# Minibinder mutations against an Opisthorchiidae MD-2-related protein

The target is the MD-2-related lipid-recognition domain-containing protein from Opisthorchiidae.

Target sequence: MRVHLSLLLVTTAFTFLSAMNVDYTLCAPGVPVVSVSVEPCSRLPCKLARGIRTTFRIQFEADDNISDLGRAELYSINWGVAVPFPMNKPEICESVLPKCPLEAGVLYTYTKSTSIPKSHSRMDTTLQWKLRNSAGETLLCVEYPVEIA

Starting binder sequence: MKLTKEQKETAKAYLNIHFKDPAYIGNPEYKKAKKEFLKKLGKAAGADPEFIENIDKLSDEEQEEFVKKVLEKSQ

Co-folded model of the target and the binder:
């Protein structure tokens, strides 16, 4: 009778989505930006797979002059030219926590999950987020490099 | 005249999305981005400077046709 003691180590690997703070640049005056993060992202510049959902987060502090929030806009800066990306439900108050209305001095997180269209070329580029108030004035503008893969 | 890969992909993005998607009609920031794109494309294509200066005054259909022609010629 042959006894094989096979020790099956069943390791339950919890797969965590990696999020990373990016090294962003401010592209307009506005409210203070505390952090910008991308998920999934395991190294900078973040590699964004086309057609795959990526979650973007922007933390900002509302100031005393905060006005009604409007819409968010996403651009790829290519050849020094802004290429707008389509955005489903661009209303900022649909994607911010704590919920609107904003209170001065409170830290808010804007969160948006979207994908780069598969029709986009693979390239190194700069993503630009603009969040605007209801009057169309820029509340914040951040840019950071990414690799579209 | 030869466009770089980046210039071609930018032009294709405008043709496939921004000239055809009514969700962008009337947004002032998208109009500004399109104007800047058309002027830079005209320069890269070697178009007449007076045409470039007035390129954003063309109809949407005329602008789209210009972009298509530039892409065809850059093959």
């Amino acid at each position: 009778m042959r006894v094989h003691l096979s020790l099956l180590l069943v390791t339950t690997a919890f797969t965590f989505l990696s999020a990373m703070n990016v090294d962003y640049t401010l592209c307009a005056p506005g409210v203070p930006v505390v952090s910008v993060s991308v998920e999934p992202c395991s190294r900078l510049p973040c590699k964004l797979a086309r057609g795959i959902r990526t979650t973007f987060r922007i933390q900002f502090e509302a100031d005393d002059n905060i006005s009604d929030l409007g819409r968010a806009e996403l651009y790829s800066i290519n050849w020094g030219v802004a290429v707008p990306f389509p955005m489903n439900k661009p209303e900022i108050c649909e994607s911010v926590l704590p919920k609107c209305p904003l209170e001065a001095g409170v830290l808010y997180t804007y969160t948006k999950s979207t994908s780069i269209p598969k029709s986009h070329s693979r390239m190194d580029t700069t993503l630009q987020w603009k969040l605007r108030n209801s009057a169309g004035e820029t509340l914040l503008c951040v840019e950071y490099p990414v690799e579209i893969a | 005249m030869k466009l770089t890969k980046e210039q071609k992909e930018t032009a294709k993005a405008y043709l496939n999305i921004h000239f055809k998607d009514p969700a962008y009609i009337g947004n002032p920031e998208y109009k500004k981005a399109k104007k800047e794109f058309l002027k830079k494309l005209g320069k890269a294509a070697g178009a007449d400077p007076e045409f470039i200066e007035n390129i954003d005054k063309l109809s949407d259909e005329e602008q789209e046709e210009f972009v298509k022609k530039v892409l065809e010629k850059s093959q």

Nothing here is measured in the lab: every structure and every effect is a computed prediction.

## Round 1: F37Y

Predicted affinity following F37Y turns out lower, so the starting design remains the template. In the binder's second helix, Tyr37 lies against target Trp79 and Val81, just as Phe37 does. Yet binder Thr10, Tyr14 and Ile17 lose their respective contacts with target Trp79, Pro84 and Pro86, suggesting that accommodating the hydroxyl disturbs the first helix.

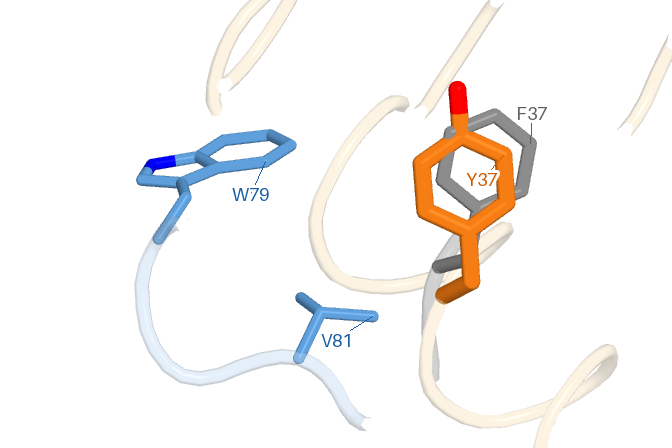
F37Y beside target Trp79 and Val81, with the old side chain gray, the new one orange and target residues blue. Here and below, any dashes link polar atoms that lie close in one sampled model; some don't hold up in repeat predictions, and the text doesn't count them.

## Round 2: L41K

Given L41K, the model expects greatly diminished binding. Leu41, a turn further along the second helix, rests against target Trp79; with lysine, the binder cannot be placed reliably. A charge is probably a poor substitute for hydrophobic cover on the indole.

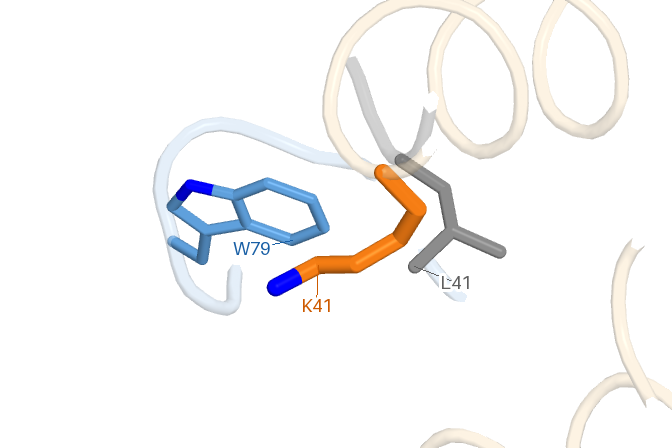
L41K laid onto the template's pose, with target Trp79.

## Round 3: E6L

Benchmarked against the template, E6L ranks about equally for predicted binding and is not kept. Leucine preserves this first-helix position's contacts with target Asn78 and Trp79, but the hydrogen bond to the Trp79 backbone goes, as does binder Ala44's contact with that residue. These seem dispensable, or else leucine compensates.

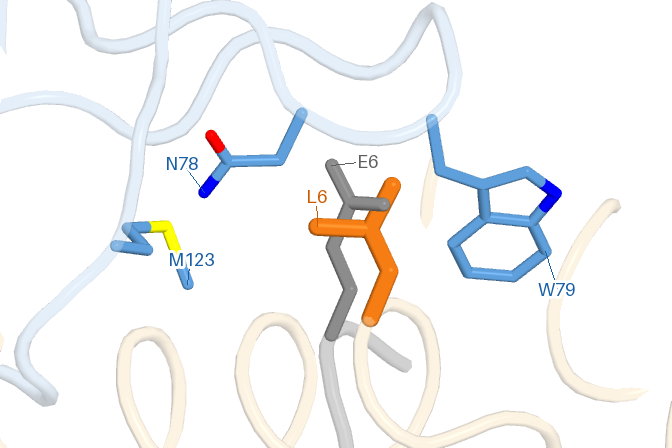
E6L with target Asn78, Trp79 and Met123.

## Round 4: K40F

Computed affinity after K40F comes out far lower. From the second helix, Lys40 lies along target Trp79 and Val81 and hydrogen-bonds to the Trp79 backbone. Phenylalanine's ring cannot make that bond, which may be why no convincing complex emerges.

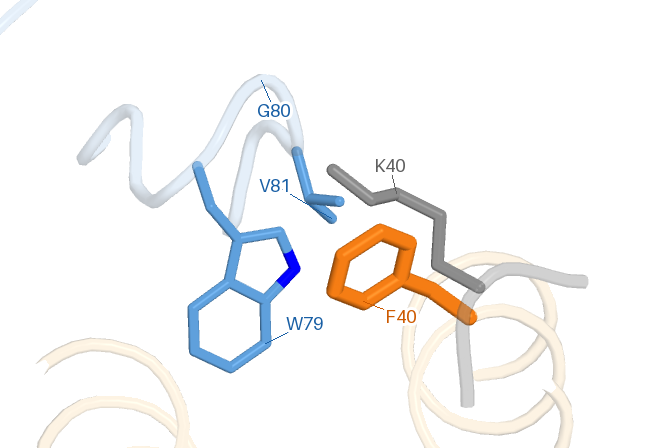
K40F with target Trp79, Gly80 and Val81.

## Round 5: Y24F

With Y24F, the model expects essentially unaltered binding, and the template stays. Tyr24, in the binder's loop, touches target Phe85 and Pro86 and hydrogen-bonds to the Phe85 backbone. Phe24 loses the bond but keeps both neighbours and adds target Pro84, so the ring appears to matter more than the hydroxyl.

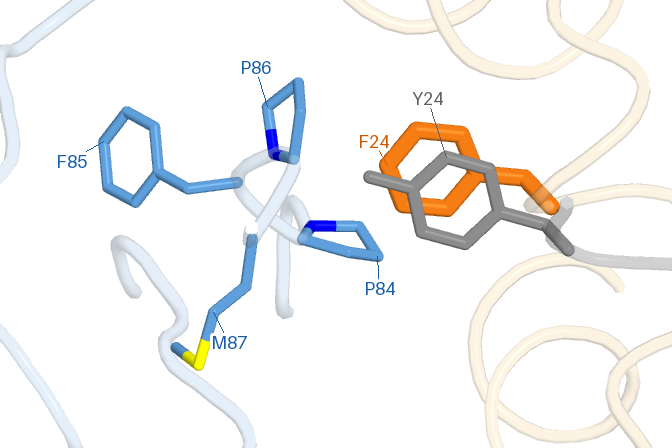
Y24F with target Pro84, Phe85, Pro86 and Met87.

## Round 6: E29D/F37P

Against the template, E29D/F37P ranks far lower for predicted binding. Glu29, in the second helix, contacts target Glu73 and forms salt bridges with target Lys130 and Arg132, while binder Phe37 covers target Trp79 and Val81. The variant has no dependable placement. Aspartate may fall short and proline may break the helix, but their effects cannot be separated.

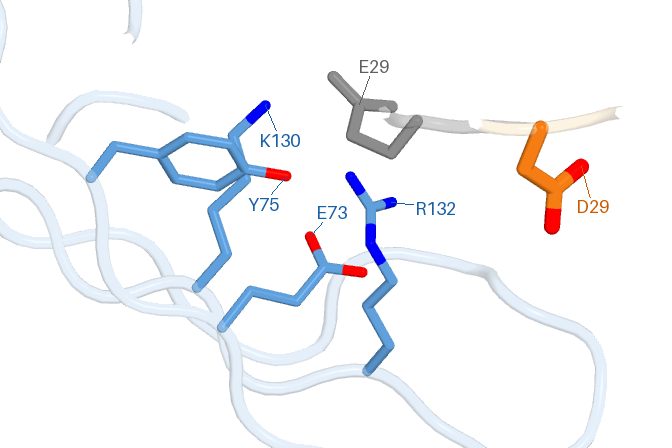
E29D laid onto the template's pose, with target Glu73, Tyr75, Lys130 and Arg132.

## Round 7: F37V/K40M

Modelled affinity following F37V/K40M drops steeply. Both original side chains meet target Trp79 and Val81, and the variant's docking is uncertain. Valine offers less surface than phenylalanine and methionine lacks lysine's hydrogen-bonding amine; either could be responsible.

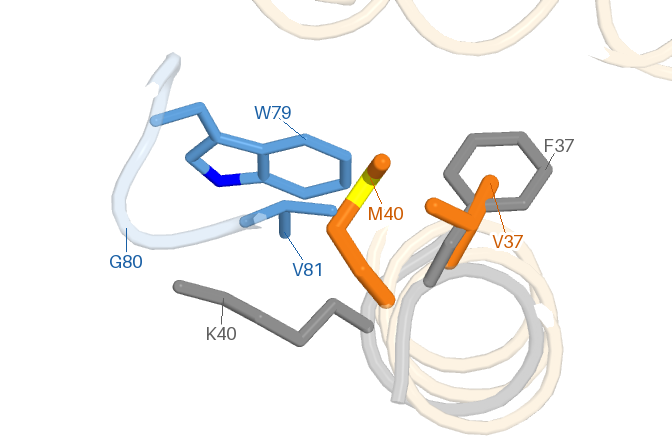
F37V/K40M laid onto the template's pose, with target Trp79, Gly80 and Val81.

## Round 8: Y24K/E29R

Given Y24K/E29R, the model expects much weaker binding and settles on no clear arrangement. Lysine removes the binder ring beside target Phe85 and Pro86, while arginine reverses the charge that pairs with target Lys130 and Arg132. Lost packing and repulsion are both plausible causes.

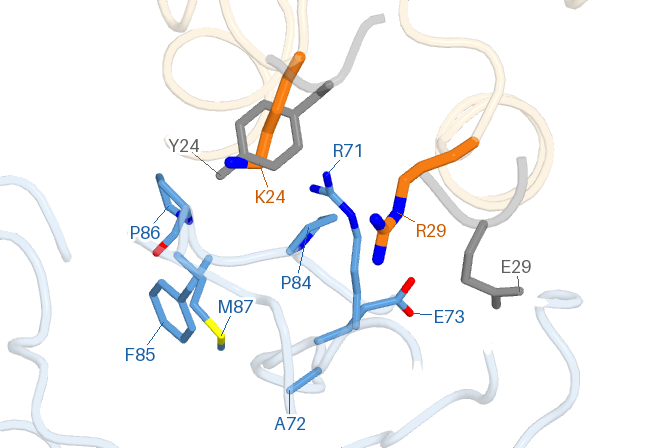
Y24K/E29R laid onto the template's pose, with target residues including Arg71, Glu73, Phe85 and Pro86.

## Round 9: K40Y

Compared with the template, K40Y ranks far lower for predicted binding. As with phenylalanine, the binder has no trustworthy position. A hydroxyl on a rigid ring apparently cannot replace a flexible lysine reaching to the backbone of target Trp79.

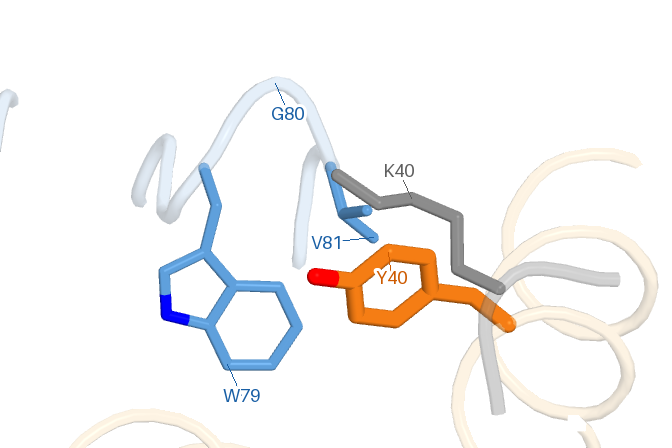
K40Y with target Trp79, Gly80 and Val81.

## Round 10: Y14D

Predicted affinity after Y14D turns out far lower. Tyr14, in the first helix, leans on target Val83 and Pro84 and hydrogen-bonds to the backbone of target Ala82. Aspartate leaves the complex poorly defined, probably because a short, charged side chain suits this nonpolar patch badly.

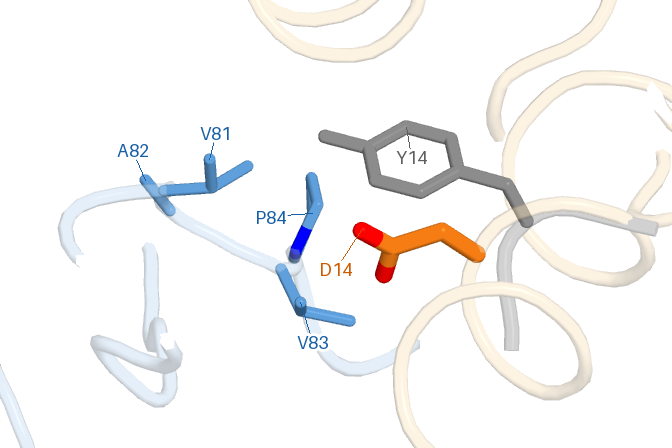
Y14D laid onto the template's pose, with target Val81, Ala82, Val83 and Pro84.

## Round 11: H18M/L41K

With H18M/L41K, the model expects sharply diminished binding and finds no secure docking. In the template, first-helix His18 touches target Pro84 and binder Leu41 touches target Trp79. L41K is already very damaging alone, so we learn little about methionine.

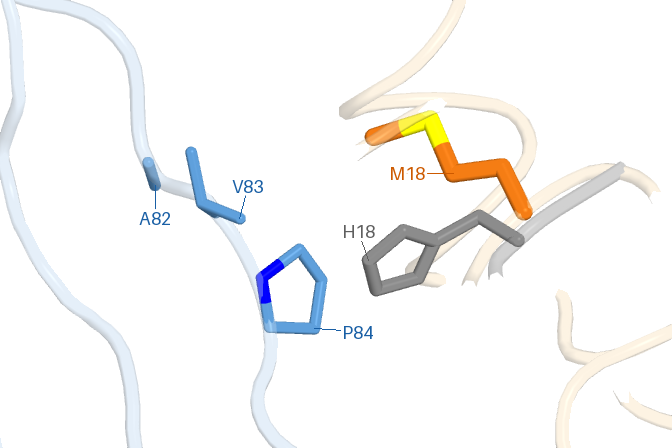
H18M laid onto the template's pose, with target Ala82, Val83 and Pro84.

## Round 12: A13V/Y14F

Benchmarked against the template, A13V/Y14F ranks higher for predicted binding and replaces it. In the first helix, Ala13 only grazes target Val83, whereas Val13 sits against target His120 and Met123. Binder Phe14 keeps target Val83 but gives up Pro84 and the bond to the Ala82 backbone.

The whole binder shifts. Its Ile17 trades target Pro86 for His120, its His18 gains target Val83, and its Glu9 lets go of target Ser121, hydrogen bond included. This round alone cannot apportion the gain.

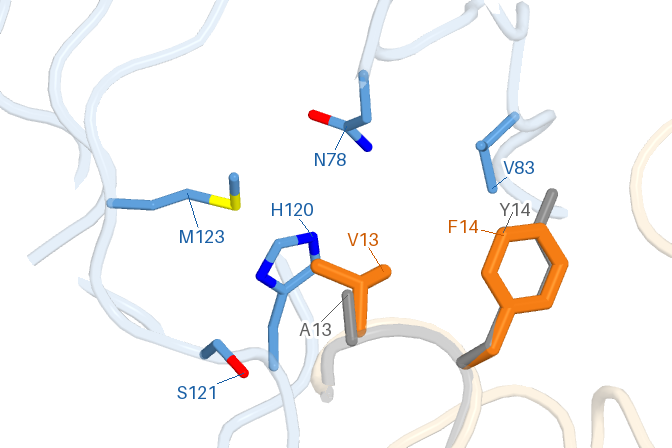
A13V/Y14F with the old binder laid onto the new pose, beside target Asn78, Val83, His120, Ser121 and Met123.

## Round 13: V13A

Computed affinity following V13A comes out lower, so Val13 stays. Alanine only skims target His120, Ser121 and Met123, losing valine's closer fit against His120 and Met123. Since binder Phe14 is unchanged, this reversion isolates a contribution from valine, probably through the space its methyl groups fill.

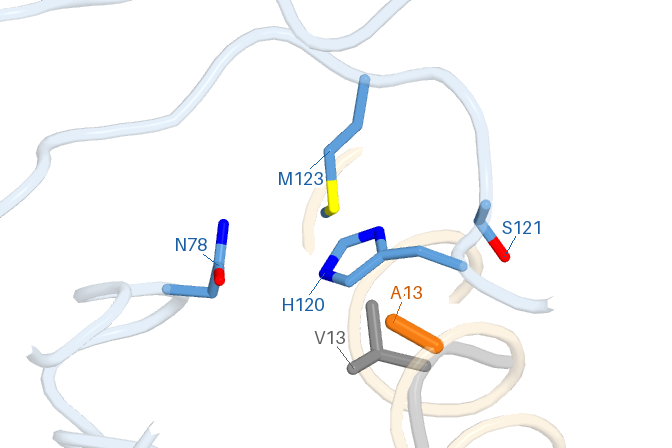
V13A with target Asn78, His120, Ser121 and Met123.

## Round 14: Y30F

Given Y30F, the model expects improved binding, and the mutation joins the template. Tyr30, in the second helix, rests on target Pro84, which Phe30 hardly reaches. The contacts do not explain the gain.

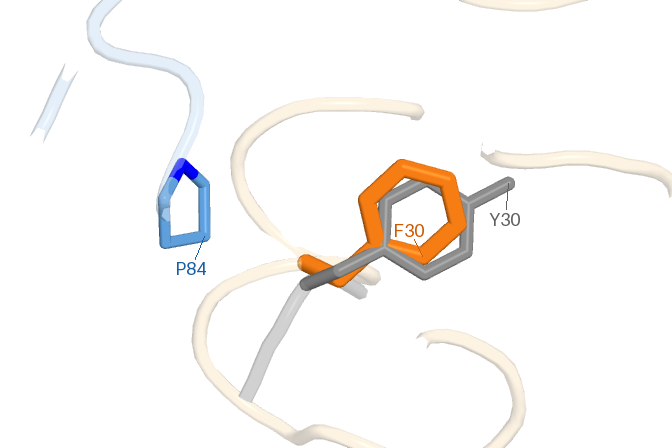
Y30F with target Pro84.

## Round 15: I17D

Set against the template, I17D ranks far higher for predicted binding and is carried forward. Ile17, in the first helix, lies against target Pro117, Ser119 and His120. Asp17 meets target His120 and Ser121, hydrogen-bonding to both the backbone and the side chain of Ser121. A compact carboxylate likely satisfies this polar loop as a hydrocarbon cannot.

Elsewhere, binder Val13 gains contact with target Met123 and leaves His120, while binder Glu9 loses Met123. Binder Phe14 picks up target Val81, and binder Tyr24 bonds to the backbone of target Pro84.

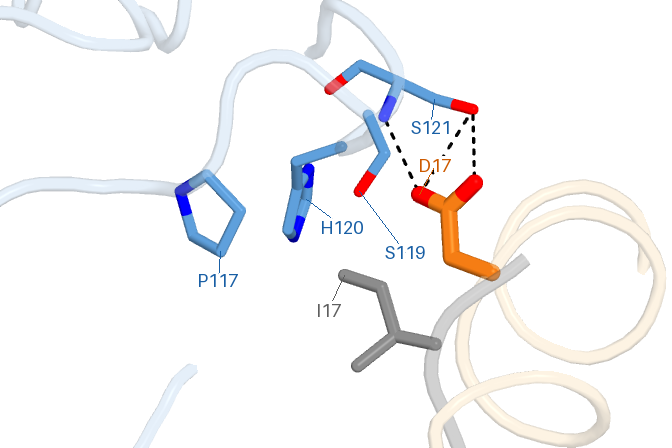
I17D with target Pro117, Ser119, His120 and Ser121.

## Round 16: Y24M/K40Y

Modelled affinity after Y24M/K40Y turns out far lower, with no reliable complex. Methionine removes the binder ring against target Pro84 and Pro86 and its backbone bond, while tyrosine replaces the lysine bonded to target Trp79. K40Y alone is very costly in round 9, so methionine's share is unknown.

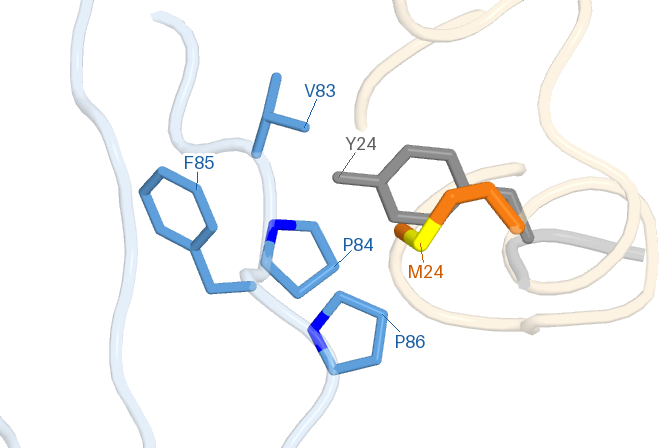
Y24M laid onto the template's pose, with target Val83, Pro84, Phe85 and Pro86.

## Round 17: Y24W

With Y24W, the model expects greatly diminished binding. Trp24 keeps target Pro84 and Pro86 and adds Phe85, but loses the bond to the Pro84 backbone. Since Y24F is neutral on the starting design, either the indole's bulk is the likely problem or the hydroxyl matters more in the present pose.

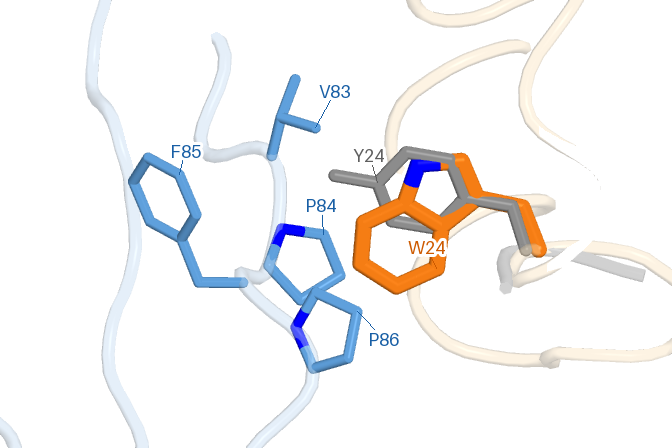
Y24W with target Val83, Pro84, Phe85 and Pro86.

## Round 18: F14L

Compared with the template, F14L ranks far lower for predicted binding. Phe14 spans target Val81 and Val83, whereas Leu14 makes no consistent contact. Binder Lys40 gains target Val81, but binder Tyr24 loses its packing against target Pro84. Hydrophobicity seems insufficient without the ring's reach.

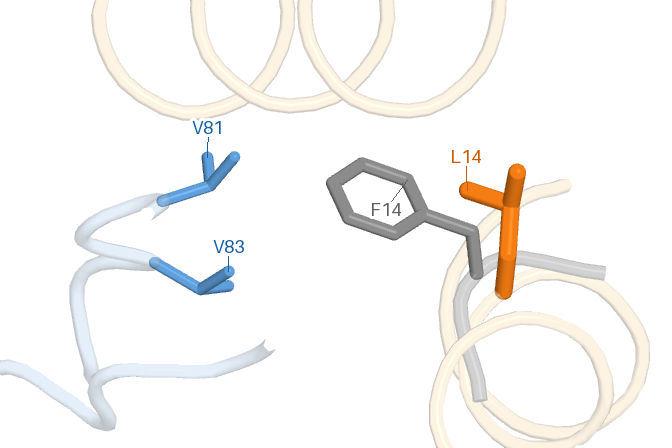
F14L with target Val81 and Val83.

## Round 19: D17Q/E36Y

Predicted affinity following D17Q/E36Y is far lower. Gln17 touches target Ser119 and loses aspartate's bonds to Ser121, while second-helix position 36 only brushes target Gly80 and Val81 before and after. Binder Val13 moves from target Met123 to His120, and binder His18 and Glu29 lose target Val83 and Pro84 respectively. New contacts, from binder Thr10 to target Val81 and binder Asp21 to target Ser119, apparently do not compensate. Losing aspartate is the likelier cause, though neither mutation is tested alone.

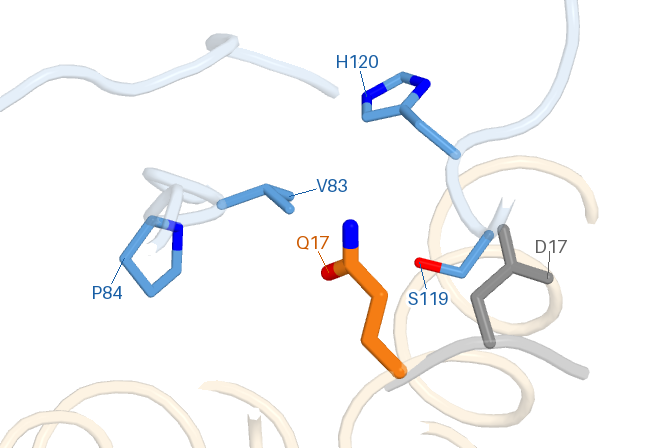
D17Q with the old binder laid onto the new pose, beside target Val83, Pro84, Ser119 and His120.

## What this target wants from a binder

The best design is the round 15 template, A13V/Y14F/I17D/Y30F, predicted to bind far better than the start through a confidently modelled interface.

Final binder sequence: MKLTKEQKETAKVFLNDHFKDPAYIGNPEFKKAKKEFLKKLGKAAGADPEFIENIDKLSDEEQEEFVKKVLEKSQ

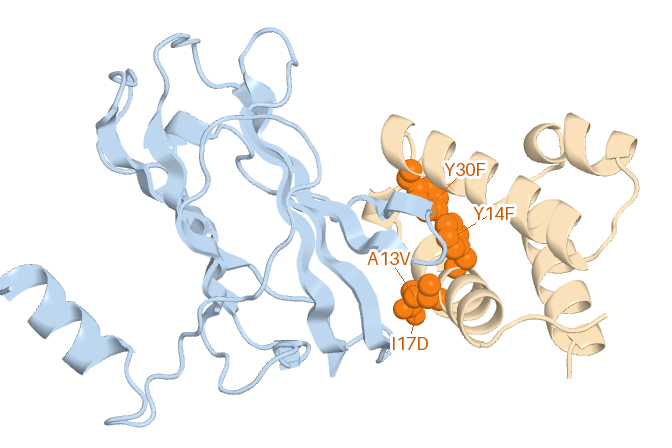
The final complex, with the target pale blue, the binder pale orange and side chains that differ from the start as orange spheres.

The predictions favor a largely hydrophobic cradle for target Trp79, formed by binder Phe37, Leu41 and Ala44 together with Glu6, Gln7 and Thr10. Binder Lys40 adds a backbone hydrogen bond, and position 6 tolerates leucine in the starting design. Along target Val81 to Pro86, they favor aromatic rings: phenylalanine at binder positions 14 and 30, and a tyrosine-sized ring at 24. At target His120 to Met123, they favor valine over alanine at binder position 13 and, most strikingly, aspartate at 17 to hydrogen-bond with target Ser121.

They argue against lysine at binder position 41, phenylalanine or tyrosine at 40, an added hydroxyl at 37, tryptophan at 24, and aspartate or leucine at 14. Overall, the predictions favor closely fitted nonpolar side chains over the target's tryptophan and valines, and a short hydrogen-bond acceptor facing its polar loop.